An antibody Fv against a Flavobacteriaceae histidine phosphotransferase

The target was histidine phosphotransferase from a Flavobacteriaceae bacterium, possibly a single domain of it: MAYDLKQVEELADGDNEFKVTLVKAFVEEIPQDIQALEEAVNTKDHALTYQMAHKMKPNFMMFGRSDLMLLALSIEKRGKAEESFDEIAESFKELKAQTSLMIKAIVADFSF

The starting Fv, numbered sequentially along each chain, was: VH: EVQLVESGGGLIQPGGSLRLSCAASGLTLSDYYMHWVRQAPGKGLEWVSVLAIFGGAAYADSVKGRFTISRNNSKNTLYLQMNSLRAEDTAIYYCARLDDLSLDSWGQGTLVTVSS VL: DIQMTQSPSSVSASVGDRVTITCRASQGIDDALAWYQQKPGKAPQLLIYAKDFLESGVPPRFSGSGSGTDFTLTITSLQPEDFASYYCQQALDFVRLTFGGGTKVEIK

Structure prediction before any mutation:
Amino acid sequence: MAYDLKQVEELADGDNEFKVTLVKAFVEEIPQDIQALEEAVNTKDHALTYQMAHKMKPNFMMFGRSDLMLLALSIEKRGKAEESFDEIAESFKELKAQTSLMIKAIVADFSF
Amino acid sequence: EVQLVESGGGLIQPGGSLRLSCAASGLTLSDYYMHWVRQAPGKGLEWVSVLAIFGGAAYADSVKGRFTISRNNSKNTLYLQMNSLRAEDTAIYYCARLDDLSLDSWGQGTLVTVSS
Amino acid sequence: DIQMTQSPSSVSASVGDRVTITCRASQGIDDALAWYQQKPGKAPQLLIYAKDFLESGVPPRFSGSGSGTDFTLTITSLQPEDFASYYCQQALDFVRLTFGGGTKVEIK
């Protein structure tokens, strides 16, 4: 599944307008975060890499993607440990690809 | 260094109200999912409520409709407004930060006793 | 809600013993499991997050393992400071967290 809304629906508690607001915030925010993370990885900025990876984790969990949360956690830990960008870049490539698919699915489903 | 300091607990009669505060330092509360967790005397941990990063809240069934979680970003303080208190709400109340699928920072707790 | 069943409820052990505590989720929770230590009169402290990552400062005698629904906390050589209560917690549903019932580790 590209995403699910179980946690979003629990927070919205039947308030559909609030649910749509949360989903809109996600699809607007996450592409910007991916772009910032990409720049950090490309310029080999360890601190910005772990900061951006850290920021993104709750949103992946919110939309049912614990696998992407764990991938972001891996990038964060490697960035904080100042490890080689070869492995960070490989993990980021997968994160970017999966996030793009996730955003496309949400946009299609909500007719944004 | 992250610190969470709860206050506002005390002795109250059934039906009364209390507001708990959790003052945070070393973190910006609005960057994290913040939770209240309680522990009745001699019992285990029980989740009470969460305030999400973007707003929105969820509550345990036992407190829904009676408790309200909120925050004041300028004071970096989390609140739990507790109304229509019952004897079974007697507990130590902790605030805690969710990070990396866990509650990695906890306050010291504040005791709420609901008794006639 | 995702129910967490923790066992045993208590264990008597001696310094140097190996102690295992188990936690079972009512449904799959991926690796979204944490373990906490709590001493009397104190707040819980995080030991292990995401199933098997040790929190900073936690001694290597603590370890987590498991998958899916069945998880284990292991203390390989019990020390005097390890006599405490331990709780598991799932965070797959991180807006409605649930805890295991706790395990009290006592001096034999």

Every structure and every change in binding described here was predicted, and none was measured.

Trial 1. When VL Val95Thr was introduced in CDR-L3, the predicted verdict was improved binding. Valine had rested against target Gln7, Glu10 and Leu11. Threonine, similar in shape, kept that fit and added a hydrogen bond to Gln7, although VL Arg96 lost contact with Glu10. A small polar side chain apparently suited this partly polar patch, and the variant became the working design.

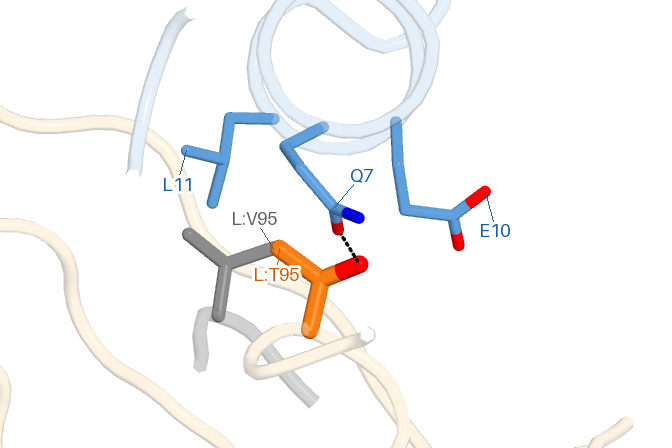
VL Val95Thr beside target Gln7, Glu10 and Leu11, with the old side chain gray, the new one orange and target residues blue. In every panel, a dashed line is a polar contact in that particular model; the discussion ignores those that don't recur across predictions.

Trial 2. Given VL Ala91Ser, the variant was expected to bind about as well as the working design. Neither side chain at this CDR-L3 position held a steady contact with the target. VH Tyr33 gained contacts with target Pro58, and VH Leu98 with Met61, but without evident benefit. Alanine stayed.

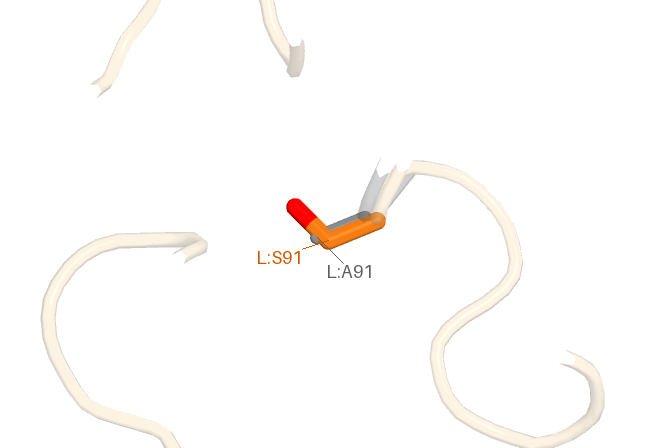
VL Ala91Ser, with no target residue near enough to be drawn.

Trial 3. The sequence containing VH Phe54Lys and VH Leu101Met bound far more tightly in the prediction. In CDR-H2, phenylalanine had lain against target Leu22 and Met62; lysine laid its hydrocarbon stem along Leu22 and Ala25 and formed a salt bridge with Glu29. In CDR-H3, methionine covered the same greasy patch as leucine had, target Met61, Met69 and Leu70. VH Tyr33 also gained packing on Pro58 and a hydrogen bond to its backbone. The salt bridge was an attractive explanation, but neither mutation was tested alone, so the credit belonged to the pair. Both were carried forward.

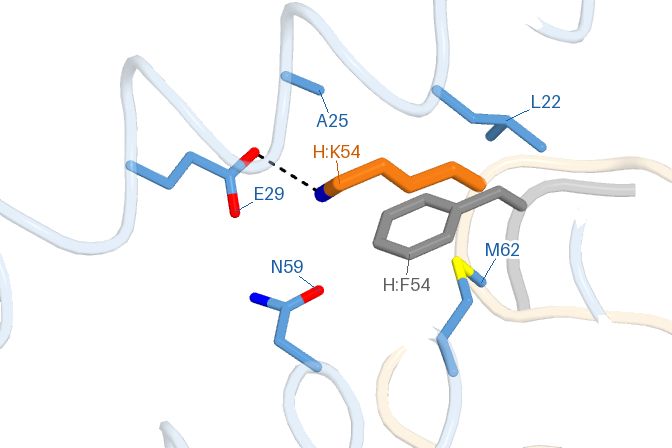
VH Phe54Lys with target Leu22, Ala25, Glu29, Asn59 and Met62.

Trial 4. Here VL Leu92Tyr kept predicted binding roughly steady. This CDR-L3 leucine had made a backbone hydrogen bond to target Gln7, whereas tyrosine only grazed Gln7 and Ser66. The ring seemed to find little to rest on, and leucine stayed.

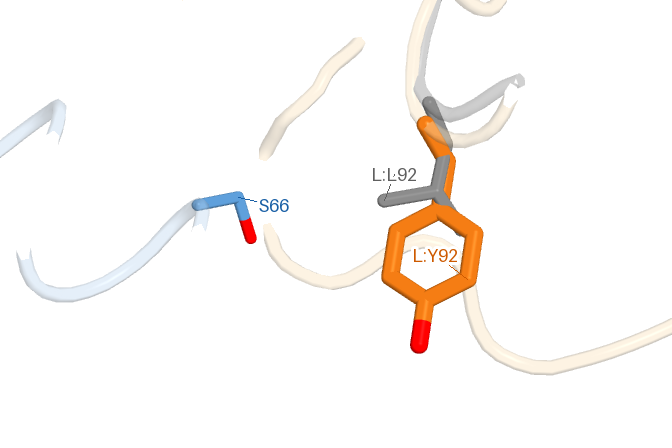
VL Leu92Tyr near target Ser66.

Trial 5. With VL Asp31Lys in CDR-L1, the computed verdict was an improvement. Aspartate had hardly reached target Leu70, while the longer lysine packed against it. Elsewhere, VH Asp99 gained a salt bridge with target Lys57, and VL Asp30 lost its hydrogen bond to Ser66. Lysine's stem was plausibly a better neighbor for leucine than a carboxylate, though the distant salt bridge may also have contributed. The mutation joined the working design.

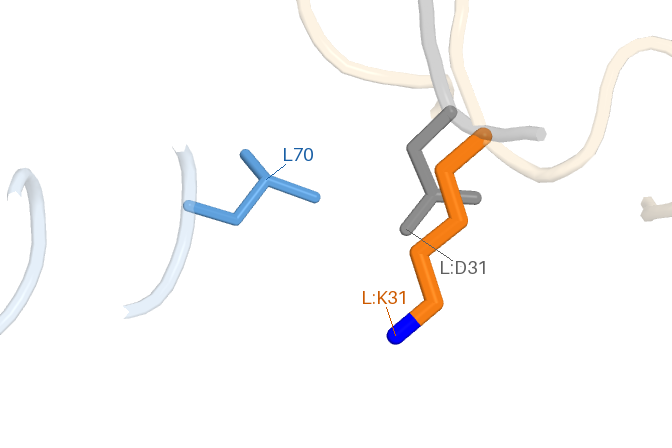
VL Asp31Lys beside target Leu70.

Trial 6. Given VL Leu92Tyr again, now alongside VL Lys31, the variant was expected to roughly equal the working design. This time tyrosine preserved the backbone hydrogen bond to target Gln7, but its side chain again added no firm contact. It was not adopted.

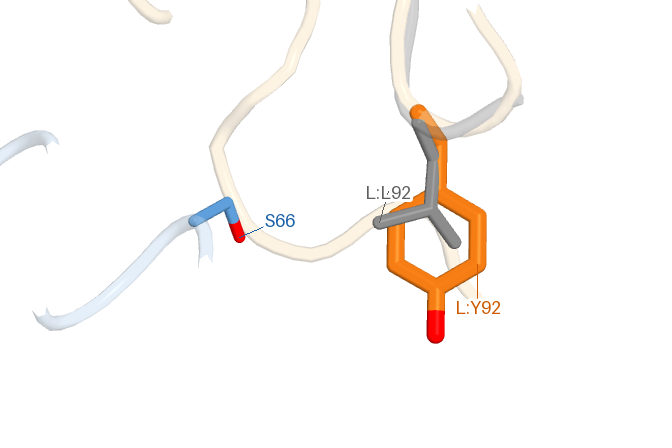
VL Leu92Tyr in the updated design, near target Ser66.

Trial 7. The sequence containing VL Thr95Arg was predicted to bind far more loosely. Threonine had nestled against target Gln7, Glu10 and Leu11. With arginine, the complex could not be modelled reliably, so no new contacts could be read. Nearby acidic residues might have seemed inviting, but a site that accepted valine and threonine probably lacked room for so long a side chain. Threonine stayed.

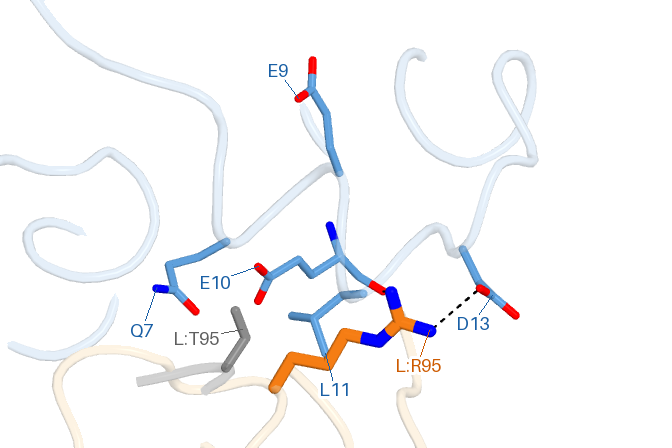
VL Thr95Arg with target Gln7, Glu9, Glu10, Leu11 and Asp13.

Trial 8. Here VH Asp100Asn raised predicted binding. This CDR-H3 aspartate had formed a salt bridge with target Lys57 and packed on Leu73, but it also sat close to the like charge of Glu76. Asparagine kept the packing and held Lys57 by a hydrogen bond. Relief of the repulsion probably outweighed the lost bridge, especially as VH Asp99 already offered Lys57 a countercharge. The mutation was carried forward.

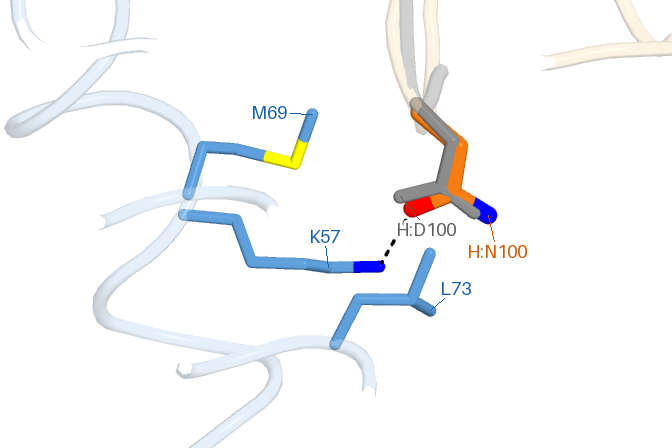
VH Asp100Asn with target Lys57, Met69 and Leu73.

Trial 9. When VL Arg96His was introduced in CDR-L3, the predicted verdict was essentially no change. Arginine had formed a salt bridge with target Glu10, and the shorter histidine made no lasting contact. That bridge apparently contributed little, as often happens when water competes for the charges. Arginine stayed.

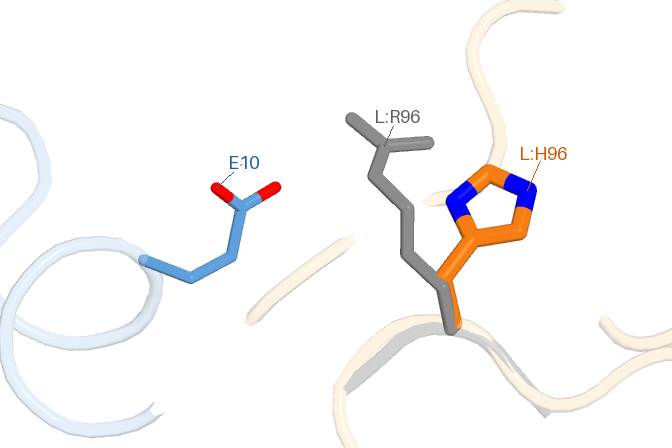
VL Arg96His near target Glu10.

Trial 10. Given VL Leu92Ile, the variant was expected to match the working design. The backbone hydrogen bond to target Gln7 persisted, as seemed reasonable for a bond that did not involve the side chain. Leucine was retained.

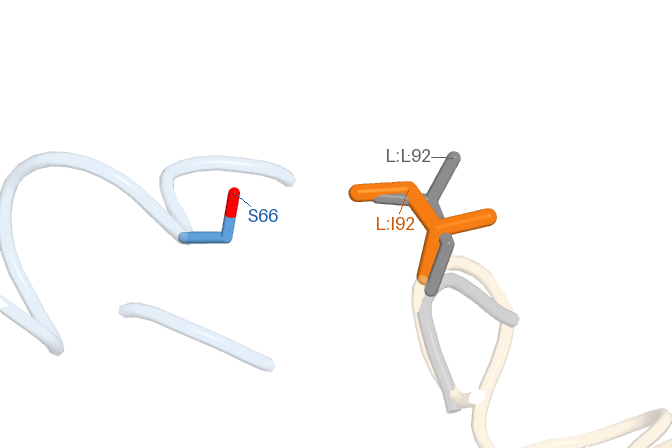
VL Leu92Ile near target Ser66.

Trial 11. The sequence containing VL Phe94Met bound with about the same computed tightness. This CDR-L3 phenylalanine had packed against target Gln7, Met61 and Met62. Methionine still reached Met61 and Met62 and met Gln7 through a backbone hydrogen bond, while VH Tyr33 lost its bond to the Pro58 backbone. A long, flexible hydrophobic side chain could apparently stand in for the ring, but offered no gain, so phenylalanine stayed.

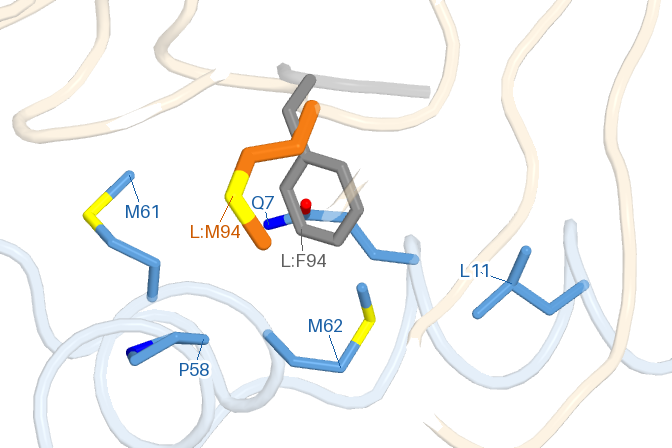
VL Phe94Met with target Gln7, Leu11, Pro58, Met61 and Met62.

Trial 12. Here VL Leu92Phe left predicted binding about level. The backbone hydrogen bond to target Gln7 gave way to a glancing contact. Together with tyrosine and isoleucine, this suggested that neither the bond nor the choice among these side chains mattered much. The working design was unchanged.

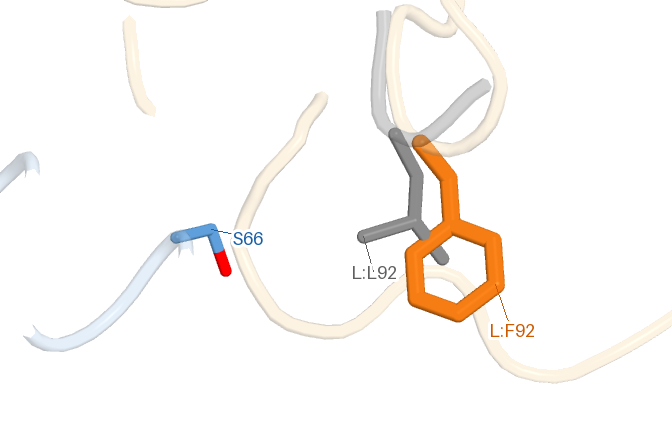
VL Leu92Phe near target Ser66.

Trial 13. With VH Asp99Gly in CDR-H3, the predicted verdict was impaired binding. The salt bridge to target Lys57 disappeared, and glycine merely brushed Met61. New packing of VH Leu98 on Met61 did not compensate. With position 100 now neutral, Asp99 was probably the main countercharge for Lys57, and glycine may also have loosened the loop. Aspartate stayed.

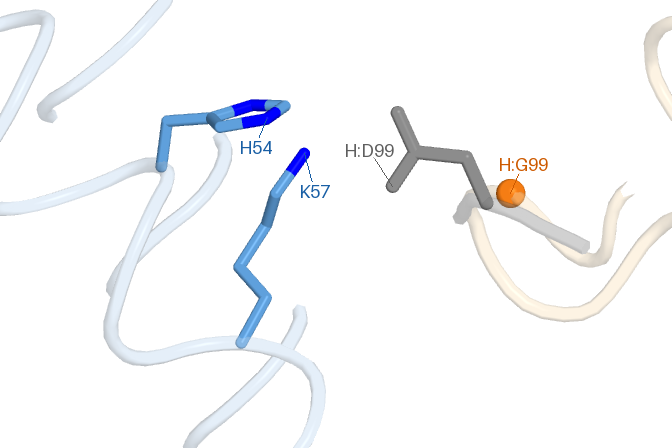
VH Asp99Gly with target His54 and Lys57.

Trial 14. Given VL Phe94Leu, the variant was expected to fall short of the working design. Leucine packed on target Gln7 and Met61 and made a backbone hydrogen bond to Gln7, but no longer reached Met62. VH Tyr33 lost both its packing on Met62 and its bond to the Pro58 backbone, and VL Leu92 lost its bond to Gln7. Since methionine had shed the same Tyr33 bond without penalty, uncovering Met62 was the likelier cause. Phenylalanine stayed.

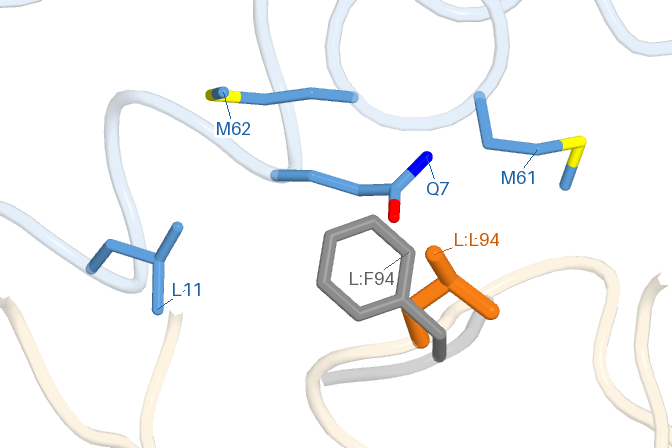
VL Phe94Leu with target Gln7, Leu11, Met61 and Met62.

Trial 15. The sequence containing VH Asn100Tyr and VL Phe94Asn was predicted to bind far more weakly. Before, VH Asn100 had engaged target Lys57 and Leu73, and VL Phe94 had covered Gln7, Met61 and Met62. Afterwards, no trustworthy pose emerged. Tyrosine may have crowded its site, or asparagine may have been too small and polar for the methionines, but the effects could not be separated. Neither mutation was kept.

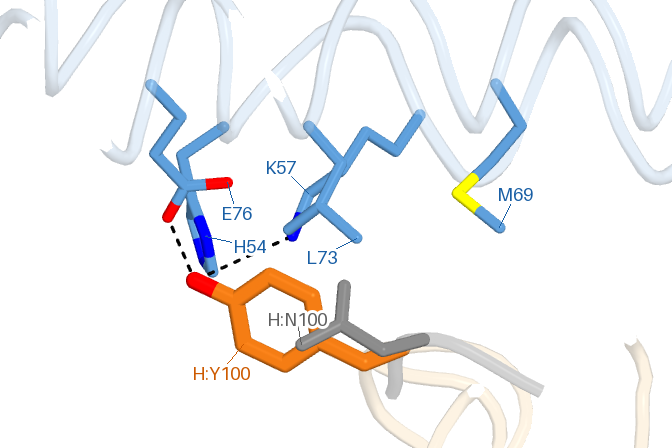
VH Asn100Tyr with target His54, Lys57, Met69, Leu73 and Glu76.

Trial 16. Here VL Ala50Glu in CDR-L2 lowered predicted binding sharply. Alanine had sat at the fringe of target Leu70. Glutamate pressed against that leucine, and both VH Met101 and VL Lys31 lost their hold on it. New contacts of VH Leu98 with Met61 and VH Met101 with Ser66 did not make up the loss. A carboxylate had seemingly displaced better partners from a hydrophobic surface, and alanine stayed.

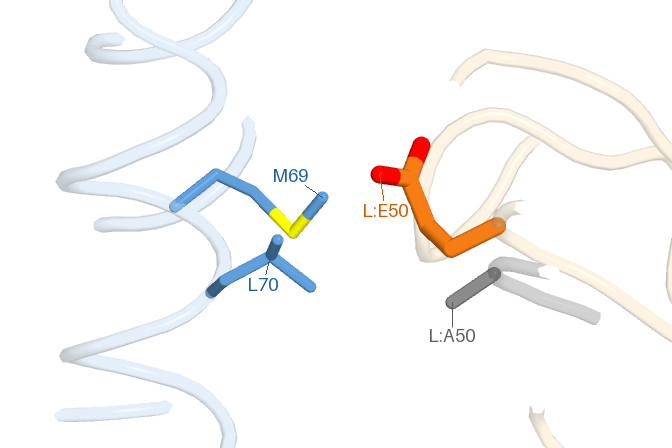
VL Ala50Glu with target Met69 and Leu70.

The best design overall was the one reached in trial 8, carrying VH Phe54Lys, Leu101Met and Asp100Asn with VL Asp31Lys and Val95Thr. It was predicted to bind far better than the start, with a confidently modelled interface. Its sequence was: VH: EVQLVESGGGLIQPGGSLRLSCAASGLTLSDYYMHWVRQAPGKGLEWVSVLAIKGGAAYADSVKGRFTISRNNSKNTLYLQMNSLRAEDTAIYYCARLDNMSLDSWGQGTLVTVSS VL: DIQMTQSPSSVSASVGDRVTITCRASQGIDKALAWYQQKPGKAPQLLIYAKDFLESGVPPRFSGSGSGTDFTLTITSLQPEDFASYYCQQALDFTRLTFGGGTKVEIK

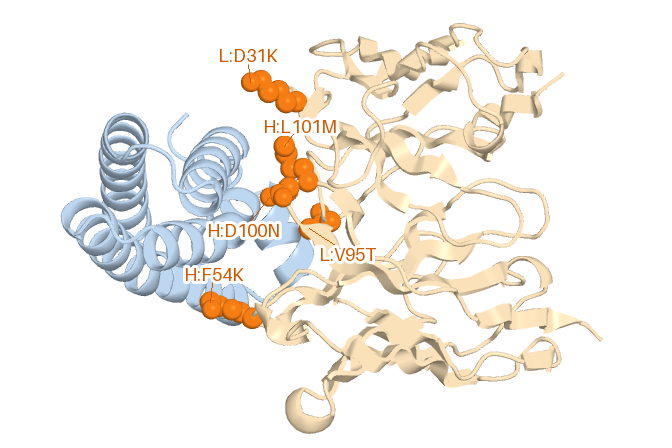
The whole final complex, with the target pale blue, the binder pale orange and side chains that differ from the start as orange spheres.

The predictions favored hydrophobic cover across the target's helical face. VL position 94 needed a side chain that spanned target Met61 and Met62, as phenylalanine and methionine did, with VH Tyr33 alongside on Pro58 and Met62. VH Met101 covered Met61, Met69 and Leu70, and the stem of VL Lys31 shared Leu70. VH Lys54 reached target Glu29, although its benefit was seen only together with Met101.

Around that core, the predictions favored an acid at VH 99 for target Lys57, a neutral amide at VH 100 near Glu76, and a small side chain, preferably threonine, at VL 95 against Gln7, Glu10 and Leu11. VL 91, 92 and 96 tolerated the replacements tried. The choices to avoid were a long, charged residue at VL 95, leucine at VL 94, glycine at VH 99, VH Tyr100 combined with VL Asn94, and acids beside target Leu70, above all at VL 50.